The starting design, a helical minibinder of 92 residues, had no reliably predicted placement on its target, the flagellar protein FlgN from Pseudomonadaceae. All structures and binding outcomes described here were computed, and none was measured.

Target sequence: MHPLHPHFQQAEQDCQSYLALLDQERDALTGQDIGNLEQILDAKRPYAEQLIRHDQQIKSYCQQNQLQLGELADHIKAQQDPALSAAYQAFITALSACQQANDRNARLVRHSQHATRSLLDLLRNQGEPSAGVYDQLGNASRSGQTRDLTKA

Starting binder sequence: MSEEEIFDSLEKFGQAILKSFDEETRKKLEKEIDEIIKKREKKVKEEKPKKSSSELYKGEKEIKIIKLDALFEVVLKNAPKDISRKFLLFNN

Co-folded model of the target and the binder:
């Protein structure tokens, strides 16, 4: 078997496990379950480390074969090995799903930063209320983040 | 939810994100957080002395807000890089 085949299989499995944790992280972020979030973030760390090791193995293969990383996909196709190509594609699909899930969670964390800043501003201003302004504008401060209607 | 509960929840959330980094990165970010806090606290303390008990309590609350804001600014700036670094290495 091609030497990268087992690496793609294992990396794809690790991506699927990492993806499950990223989905749990999303649920914790949206449900405001801060205690569970800490546990999930701890569990993610060993998978992030394992994905780094997979990346190093793939880079070592590319170096030994005088390939730039961008040439890897064409190199895999050139082997004319359907099982290898299927394993590579499964890994790339899983990795892309992880990247998309991570980007989603990063946006949720950034939205939490806006909510955090808004809460801190509210707390800062409690002794000096401009309550009339807020009430007159109808939830402007409370929904400032959500009033910026997200483009899907 | 009381003010104290909100501050505690935010602290716990920010610390959870900070702990998710590897040890070398976490130590570097903690130093950056501390530097930002010291700079911002110095600016607050250089304002005129607080004149009333209400203004003293507002000053103490502002220090808590400065600490949380620095924590979130640093961890959120760096959180996407930890995972994006893995994708960048693969796609380079």
């Amino acid at each position: 078997m091609h030497p990268l085949h087992p690496h793609f299989q294992q990396a794809e499995q690790d991506c699927q496990s990492y993806l499950a944790l990223l989905d749990q992280e999303r649920d914790a972020l949206t449900g405001q379950d801060i205690g569970n979030l800490e546990q999930i973030l701890d569990a993610k760390r060993p998978y992030a480390e394992q994905l780094i090791r997979h990346d190093q193995q793939i880079k070592s293969y590319c170096q030994q074969n005088q390939l730039q990383l961008g040439e890897l996909a064409d190199h895999i196709k050139a082997q004319q090995d359907p099982a290898l190509s299927a394993a590579y594609q499964a890994f790339i699909t899983a990795l892309s799903a992880c990247q998309q899930a991570n980007d989603r969670n990063a946006r949720l964390v950034r939205h939490s930063q806006h909510a955090t800043r808004s809460l801190l501003d509210l707390l800062r201003n409690q002794g000096e209320p401009s309550a009339g302004v807020y009430d007159q504008l109808g939830n402007a401060s409370r929904s400032g983040q959500t009033r910026d209607l997200t483009k899907a | 939810m009381s003010e104290e509960e909100i501050f505690d929840s935010l602290e716990k959330f920010g610390q959870a994100i900070l702990k998710s980094f590897d040890e070398e990165t976490r130590k570097k970010l903690e130093k950056e957080i501390d530097e930002i806090i010291k700079k911002r606290e110095k600016k607050v303390k250089e304002e005129k002395p607080k004149k009333s008990s209400s203004e003293l309590y507002k000053g103490e609350k502002e220090i808590k807000i400065i600490k949380l804001d620095a924590l979130f600014e640093v961890v959120l700036k760096n959180a996407p890089k930890d995972i994006s670094r893995k994708f960048l290495l693969f796609n380079n």

The first candidate, Leu89Phe in binder helix 4, was predicted to be neutral. Neither version had a well-defined pose, so contacts could not be compared. The starting design remained the baseline, the best design so far and the one on which further mutations were made.

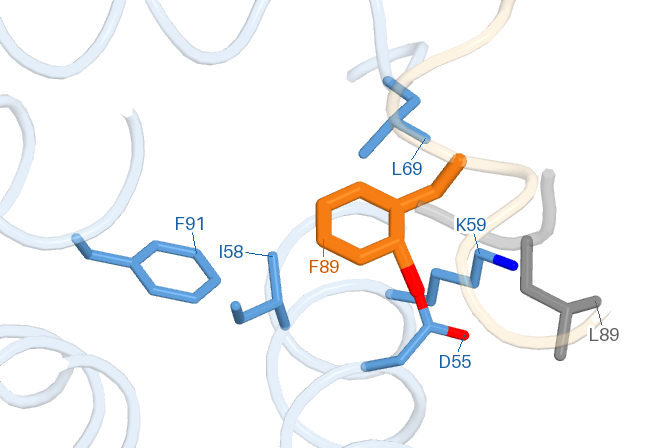
Leu89Phe with target Asp55, Ile58 and Phe91, showing the old side chain in gray, the new in orange and target residues in blue. Here and below, any dashes link polar atoms that lie close in one sampled model; the text counts only contacts that most of the models share.

Ser20Lys, Lys58Phe and Ile83Val together reduced predicted binding. These mutations, in helices 1, 3 and 4, left the placement uncertain, so no contact explained the loss.

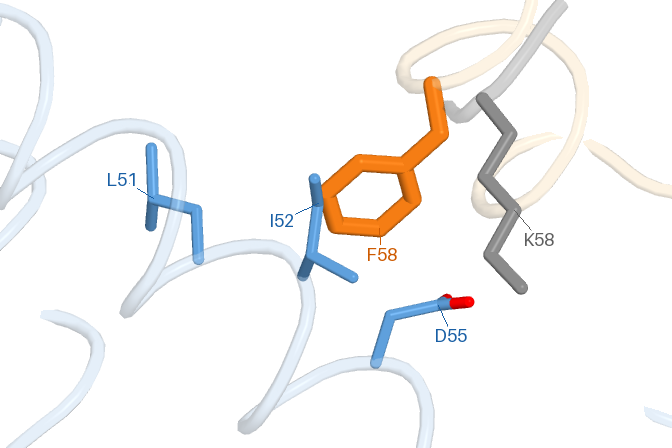
Lys58Phe with target Leu51, Ile52 and Asp55, the old binder overlaid on the new pose.

The combination of Phe7Tyr in helix 1 with Phe90Leu and Asn92Glu at the C-terminal end was predicted to be deleterious. Again there was no dependable interface to interpret.

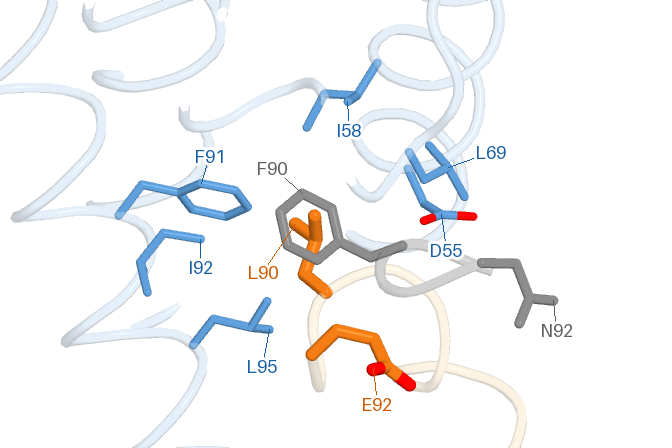
Phe90Leu and Asn92Glu with target Ile58, Leu69, Phe91 and Leu95.

Ile17Leu, in helix 1, greatly improved predicted binding and became the baseline. The binder now adopted a defined pose, although Leu17 itself made no consistent target contact. Leucine branches farther from the backbone than isoleucine and suits helices better, so the benefit may have come through the binder's own fold.

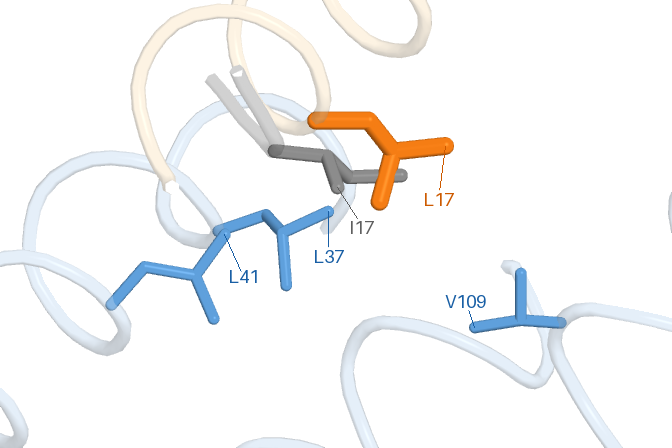
Ile17Leu with target Leu37, Leu41 and Val109.

A candidate carrying Lys19Gly, Lys61Thr and Leu89Phe was predicted to be strongly deleterious. Binder Lys19 had formed a salt bridge with target Glu38, Lys61 had hydrogen-bonded to the backbone of target Leu123, and Leu89 had rested against target Ile52 and Asp55. The defined pose disappeared, plausibly because glycine and threonine lacked the lysines' reach and charge, though no mutation could be singled out.

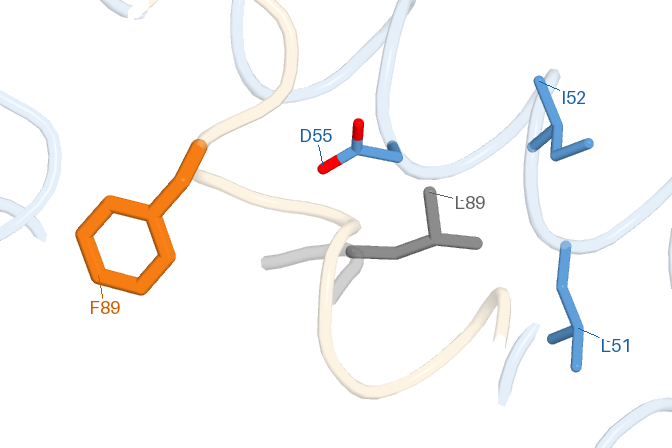
Leu89Phe overlaid on the baseline pose, with target Leu51, Ile52 and Asp55.

Predicted binding with Glu3Tyr, Ile6Val and Asn92Ser was sharply reduced, and the placement became uncertain. In helix 1, Glu3 and Ile6 had both met target Leu123, with Ile6 also covering target Leu119, whereas Asn92 had only grazed the surface. Disturbed packing against these leucines was one possible cause.

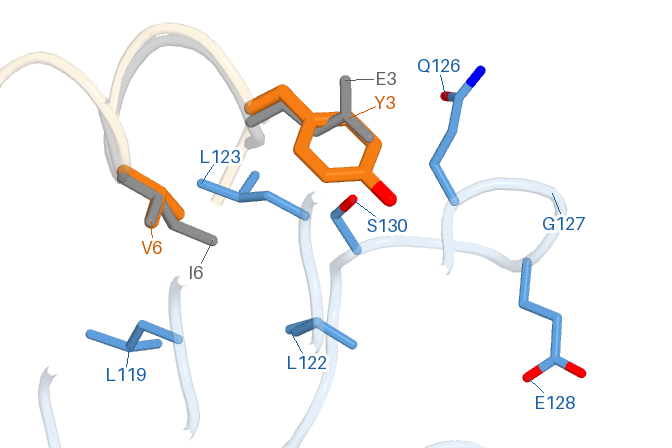
Glu3Tyr and Ile6Val overlaid on the baseline pose, with target Leu119 and Leu123.

Met1Ser, Leu17Tyr and Asn92Val were jointly predicted to be deleterious. The terminal residues stayed peripheral, while Tyr17 hydrogen-bonded to target Glu25 and contacted target Leu29, Leu37, Leu41 and Val109. The pose shifted, however, and binder Ile65 lost target Leu123. Accommodating the ring may have cost more than its new contacts returned.

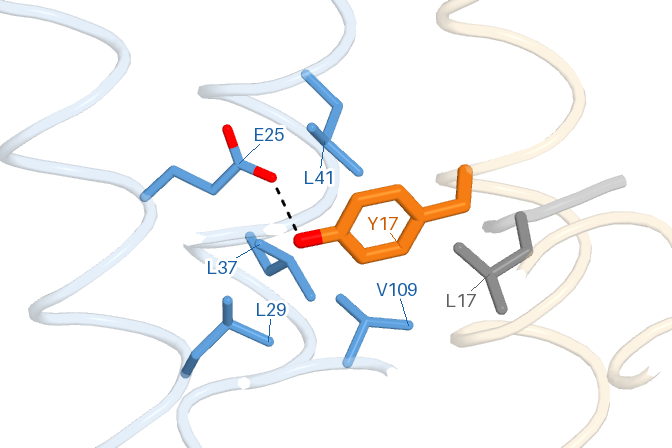
Leu17Tyr with target Glu25, Leu29, Leu37, Leu41 and Val109.

Ser20Lys, Asp69Glu and Asn91Leu were predicted to be strongly beneficial as a set and were carried forward. In a shifted pose, Lys20 kept serine's contact with target Leu41 and added a salt bridge to target Glu25, despite the nearby positive charge of target Lys44. Position 69 exchanged packing against target Leu120 for a salt bridge to target Arg124, while position 91 remained marginal. Longer side chains reaching opposite charges probably helped, although Ser20Lys had also appeared in an unsuccessful combination before a pose was established.

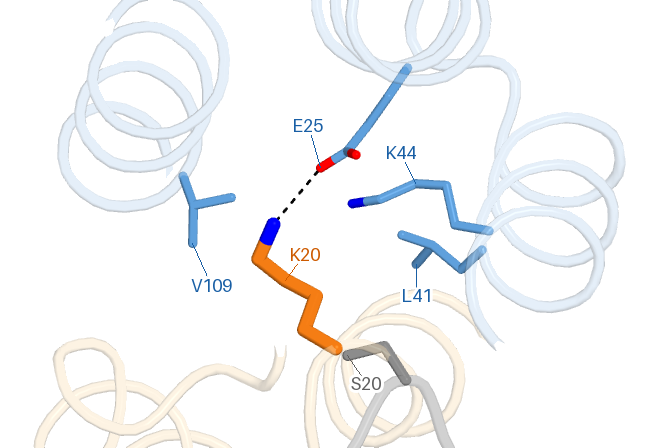
Ser20Lys with target Glu25, Leu41 and Lys44, the old binder overlaid on the new pose.

Introducing Glu3Lys, Lys19Tyr and Lys48Asp greatly reduced predicted binding and left no reliable pose. Lys19 had paired with target Glu38 and Asp42, salt bridges that tyrosine cannot form. This was a plausible cause, but Glu3 had also contacted target Leu123, and loop residue Lys48, without a steady contact, could have mattered indirectly.

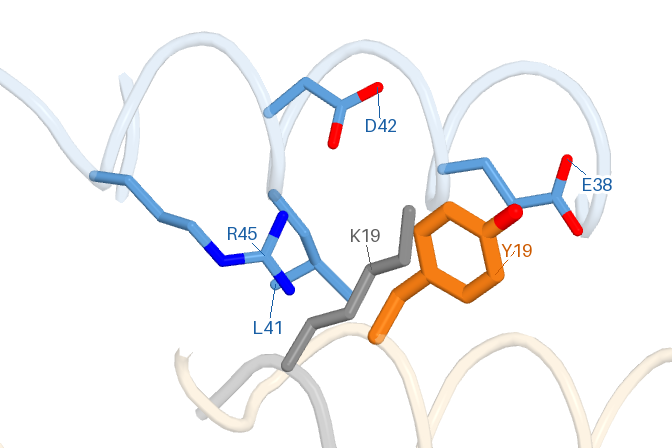
Lys19Tyr with target Glu38, Leu41, Asp42 and Arg45.

With Phe13His, Ala16Ile and Leu76Ala, predicted binding was improved, and all three entered the baseline. Phe13 had touched target Leu29, Ile34, Leu37 and Ser112, of which His13 kept only Ile34. Ile16 extended alanine's contact with target Glu38 to target Ile34 and Leu37, perhaps taking over part of that hydrophobic patch. In helix 3, Ala76 retained target Gln113 and added target Arg110, suggesting that a small side chain allowed a closer approach.

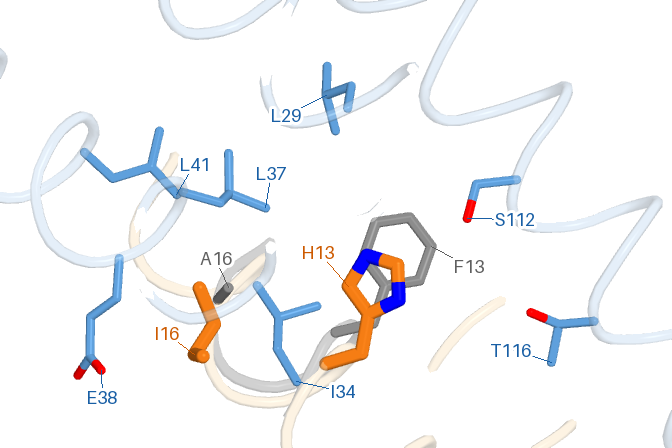
Phe13His and Ala16Ile with target Leu29, Ile34, Leu37 and Glu38.

The helix 3 mutations Glu69Met, Phe72Tyr and Glu73Lys were together predicted to be strongly deleterious. Met69 lay against target Leu120 but gave up the salt bridge to target Arg124. Tyr72 kept target Gln113 while losing target Thr116, and position 73 lost its faint contact with target Gln113. Lost charge pairing and lost packing may both have contributed.

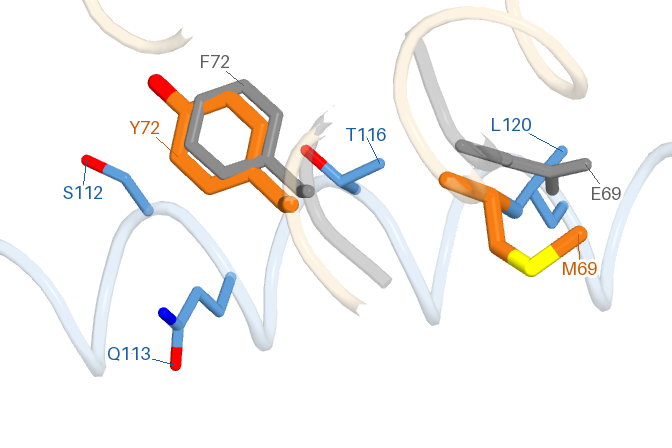
Glu69Met and Phe72Tyr with target Gln113, Thr116 and Leu120, the old binder overlaid on the new pose.

Combining Lys20Gln, Glu23Asp and Glu62Tyr sharply reduced predicted binding. Gln20 lost the salt bridge to target Glu25 and the contact with target Val109. Tyr62 still leaned on target Arg124 but could no longer pair with its charge. New interactions, including a salt bridge from Asp23 to target Arg45 and a hydrogen bond from Tyr62 to target Glu128, apparently did not compensate.

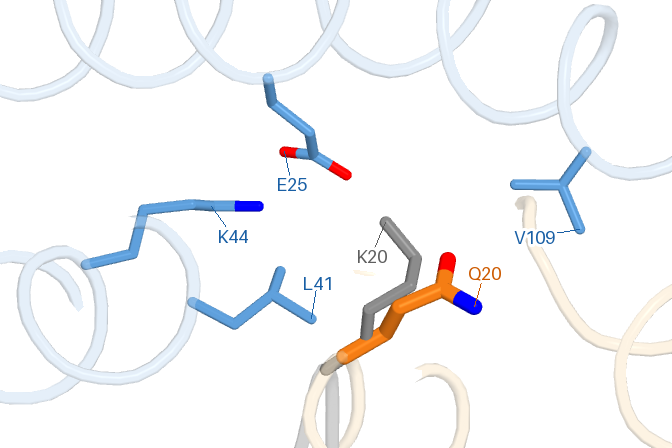
Lys20Gln with target Glu25, Leu41, Lys44 and Val109.

Restoring three starting residues through His13Phe, Lys20Ser and Leu91Asn was predicted to be deleterious. The pose moved and Phe13 regained its broader contacts, but Ser20 could not form the salt bridge to target Glu25. Leu91 had by now settled against target Ile92, Leu95, Ser96 and Gln99, whereas polar Asn91 held none of them. These losses seemed to outweigh anything the phenyl ring offered.

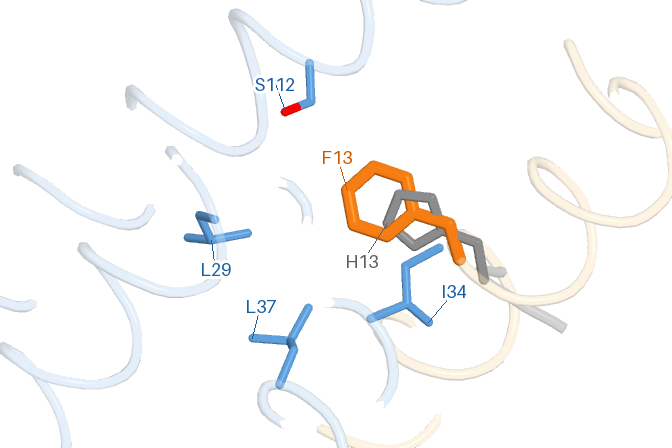
His13Phe with target Leu29, Ile34, Leu37 and Ser112.

Ala76Thr left predicted binding essentially unchanged and was not retained. Threonine, like alanine, contacted target Arg110 and Gln113, suggesting room for a slightly larger side chain, with some rearranged packing elsewhere.

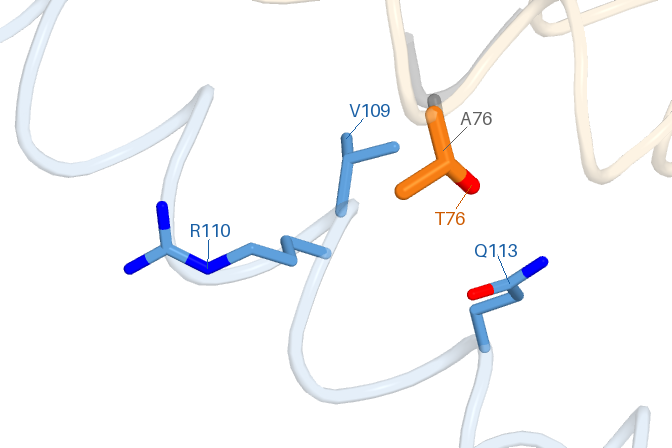
Ala76Thr with target Val109, Arg110 and Gln113.

Asp22Glu, in the loop after helix 1, was predicted to be strongly deleterious. Asp22 had only brushed target Arg45, so its contacts did not explain why the defined pose vanished. Aspartate often caps the start of a helix, a role the longer glutamate may have filled poorly.

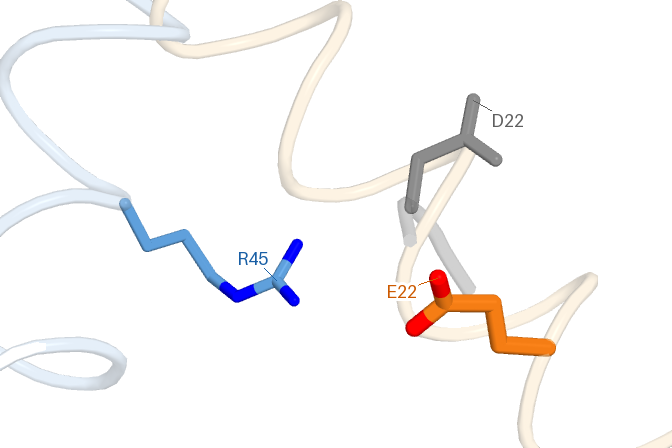
Asp22Glu overlaid on the baseline pose, with target Arg45.

Glu69Gln was predicted to be neutral, and the baseline was kept. A hydrogen bond replaced the salt bridge to target Arg124, while the like-charge encounter with target Asp121 was removed. The two effects may have cancelled.

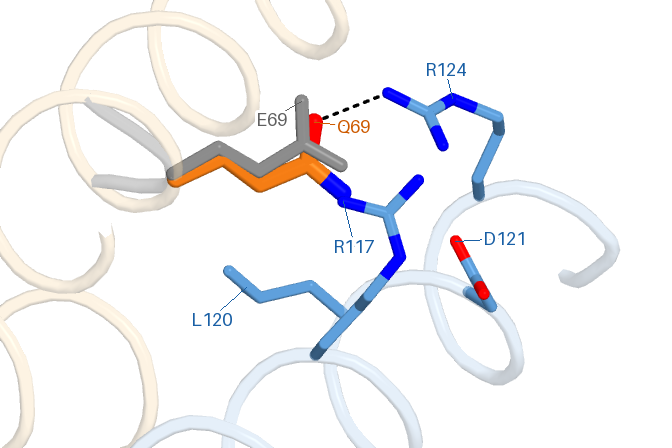
Glu69Gln with target Arg117, Leu120, Asp121 and Arg124.

The best design overall carried Phe13His, Ala16Ile, Ile17Leu, Ser20Lys, Asp69Glu, Leu76Ala and Asn91Leu. Its predicted binding was greatly improved over the start, and its interface was modelled with confidence.

Final binder sequence: MSEEEIFDSLEKHGQILLKKFDEETRKKLEKEIDEIIKKREKKVKEEKPKKSSSELYKGEKEIKIIKLEALFEVVAKNAPKDISRKFLLFLN

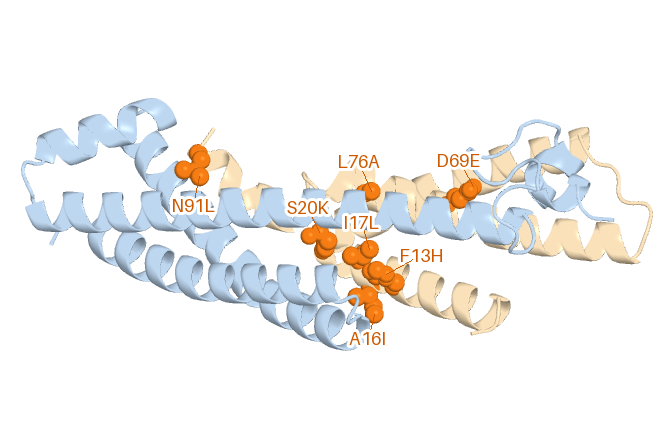
The final complex, with the target in pale blue, the binder in pale orange and side chains differing from the start as orange spheres.

Taken together, the predictions favored hydrophobic side chains on three target patches. Binder Ile6, Phe7, Leu10, Ile65 and Leu68 covered the patch formed by target Leu119, Leu120 and Leu123. Binder Ile16 met target Ile34 and Leu37, with neighboring Leu17 now touching target Val109. Binder Phe87, Leu88, Phe90 and Leu91 gathered around target Leu95. Alongside this packing, the favored design paired Lys19 with target Glu38 and Asp42, Lys20 with target Glu25, and Glu62 with target Arg124, while Lys61 reached the backbone of target Leu123. Most of these preferences rested on contacts or grouped mutations and so remained inferences.

Single mutations gave clearer guidance: the predictions favored leucine over isoleucine at binder position 17 and aspartate over glutamate at 22, and accepted glutamate or glutamine at 69 and alanine or threonine at 76. They disfavored combinations that removed the charges at 19, 20, 61 or 62, placed tyrosine at 17, or put methionine at 69 with tyrosine at 72, even when the new side chains made additional contacts.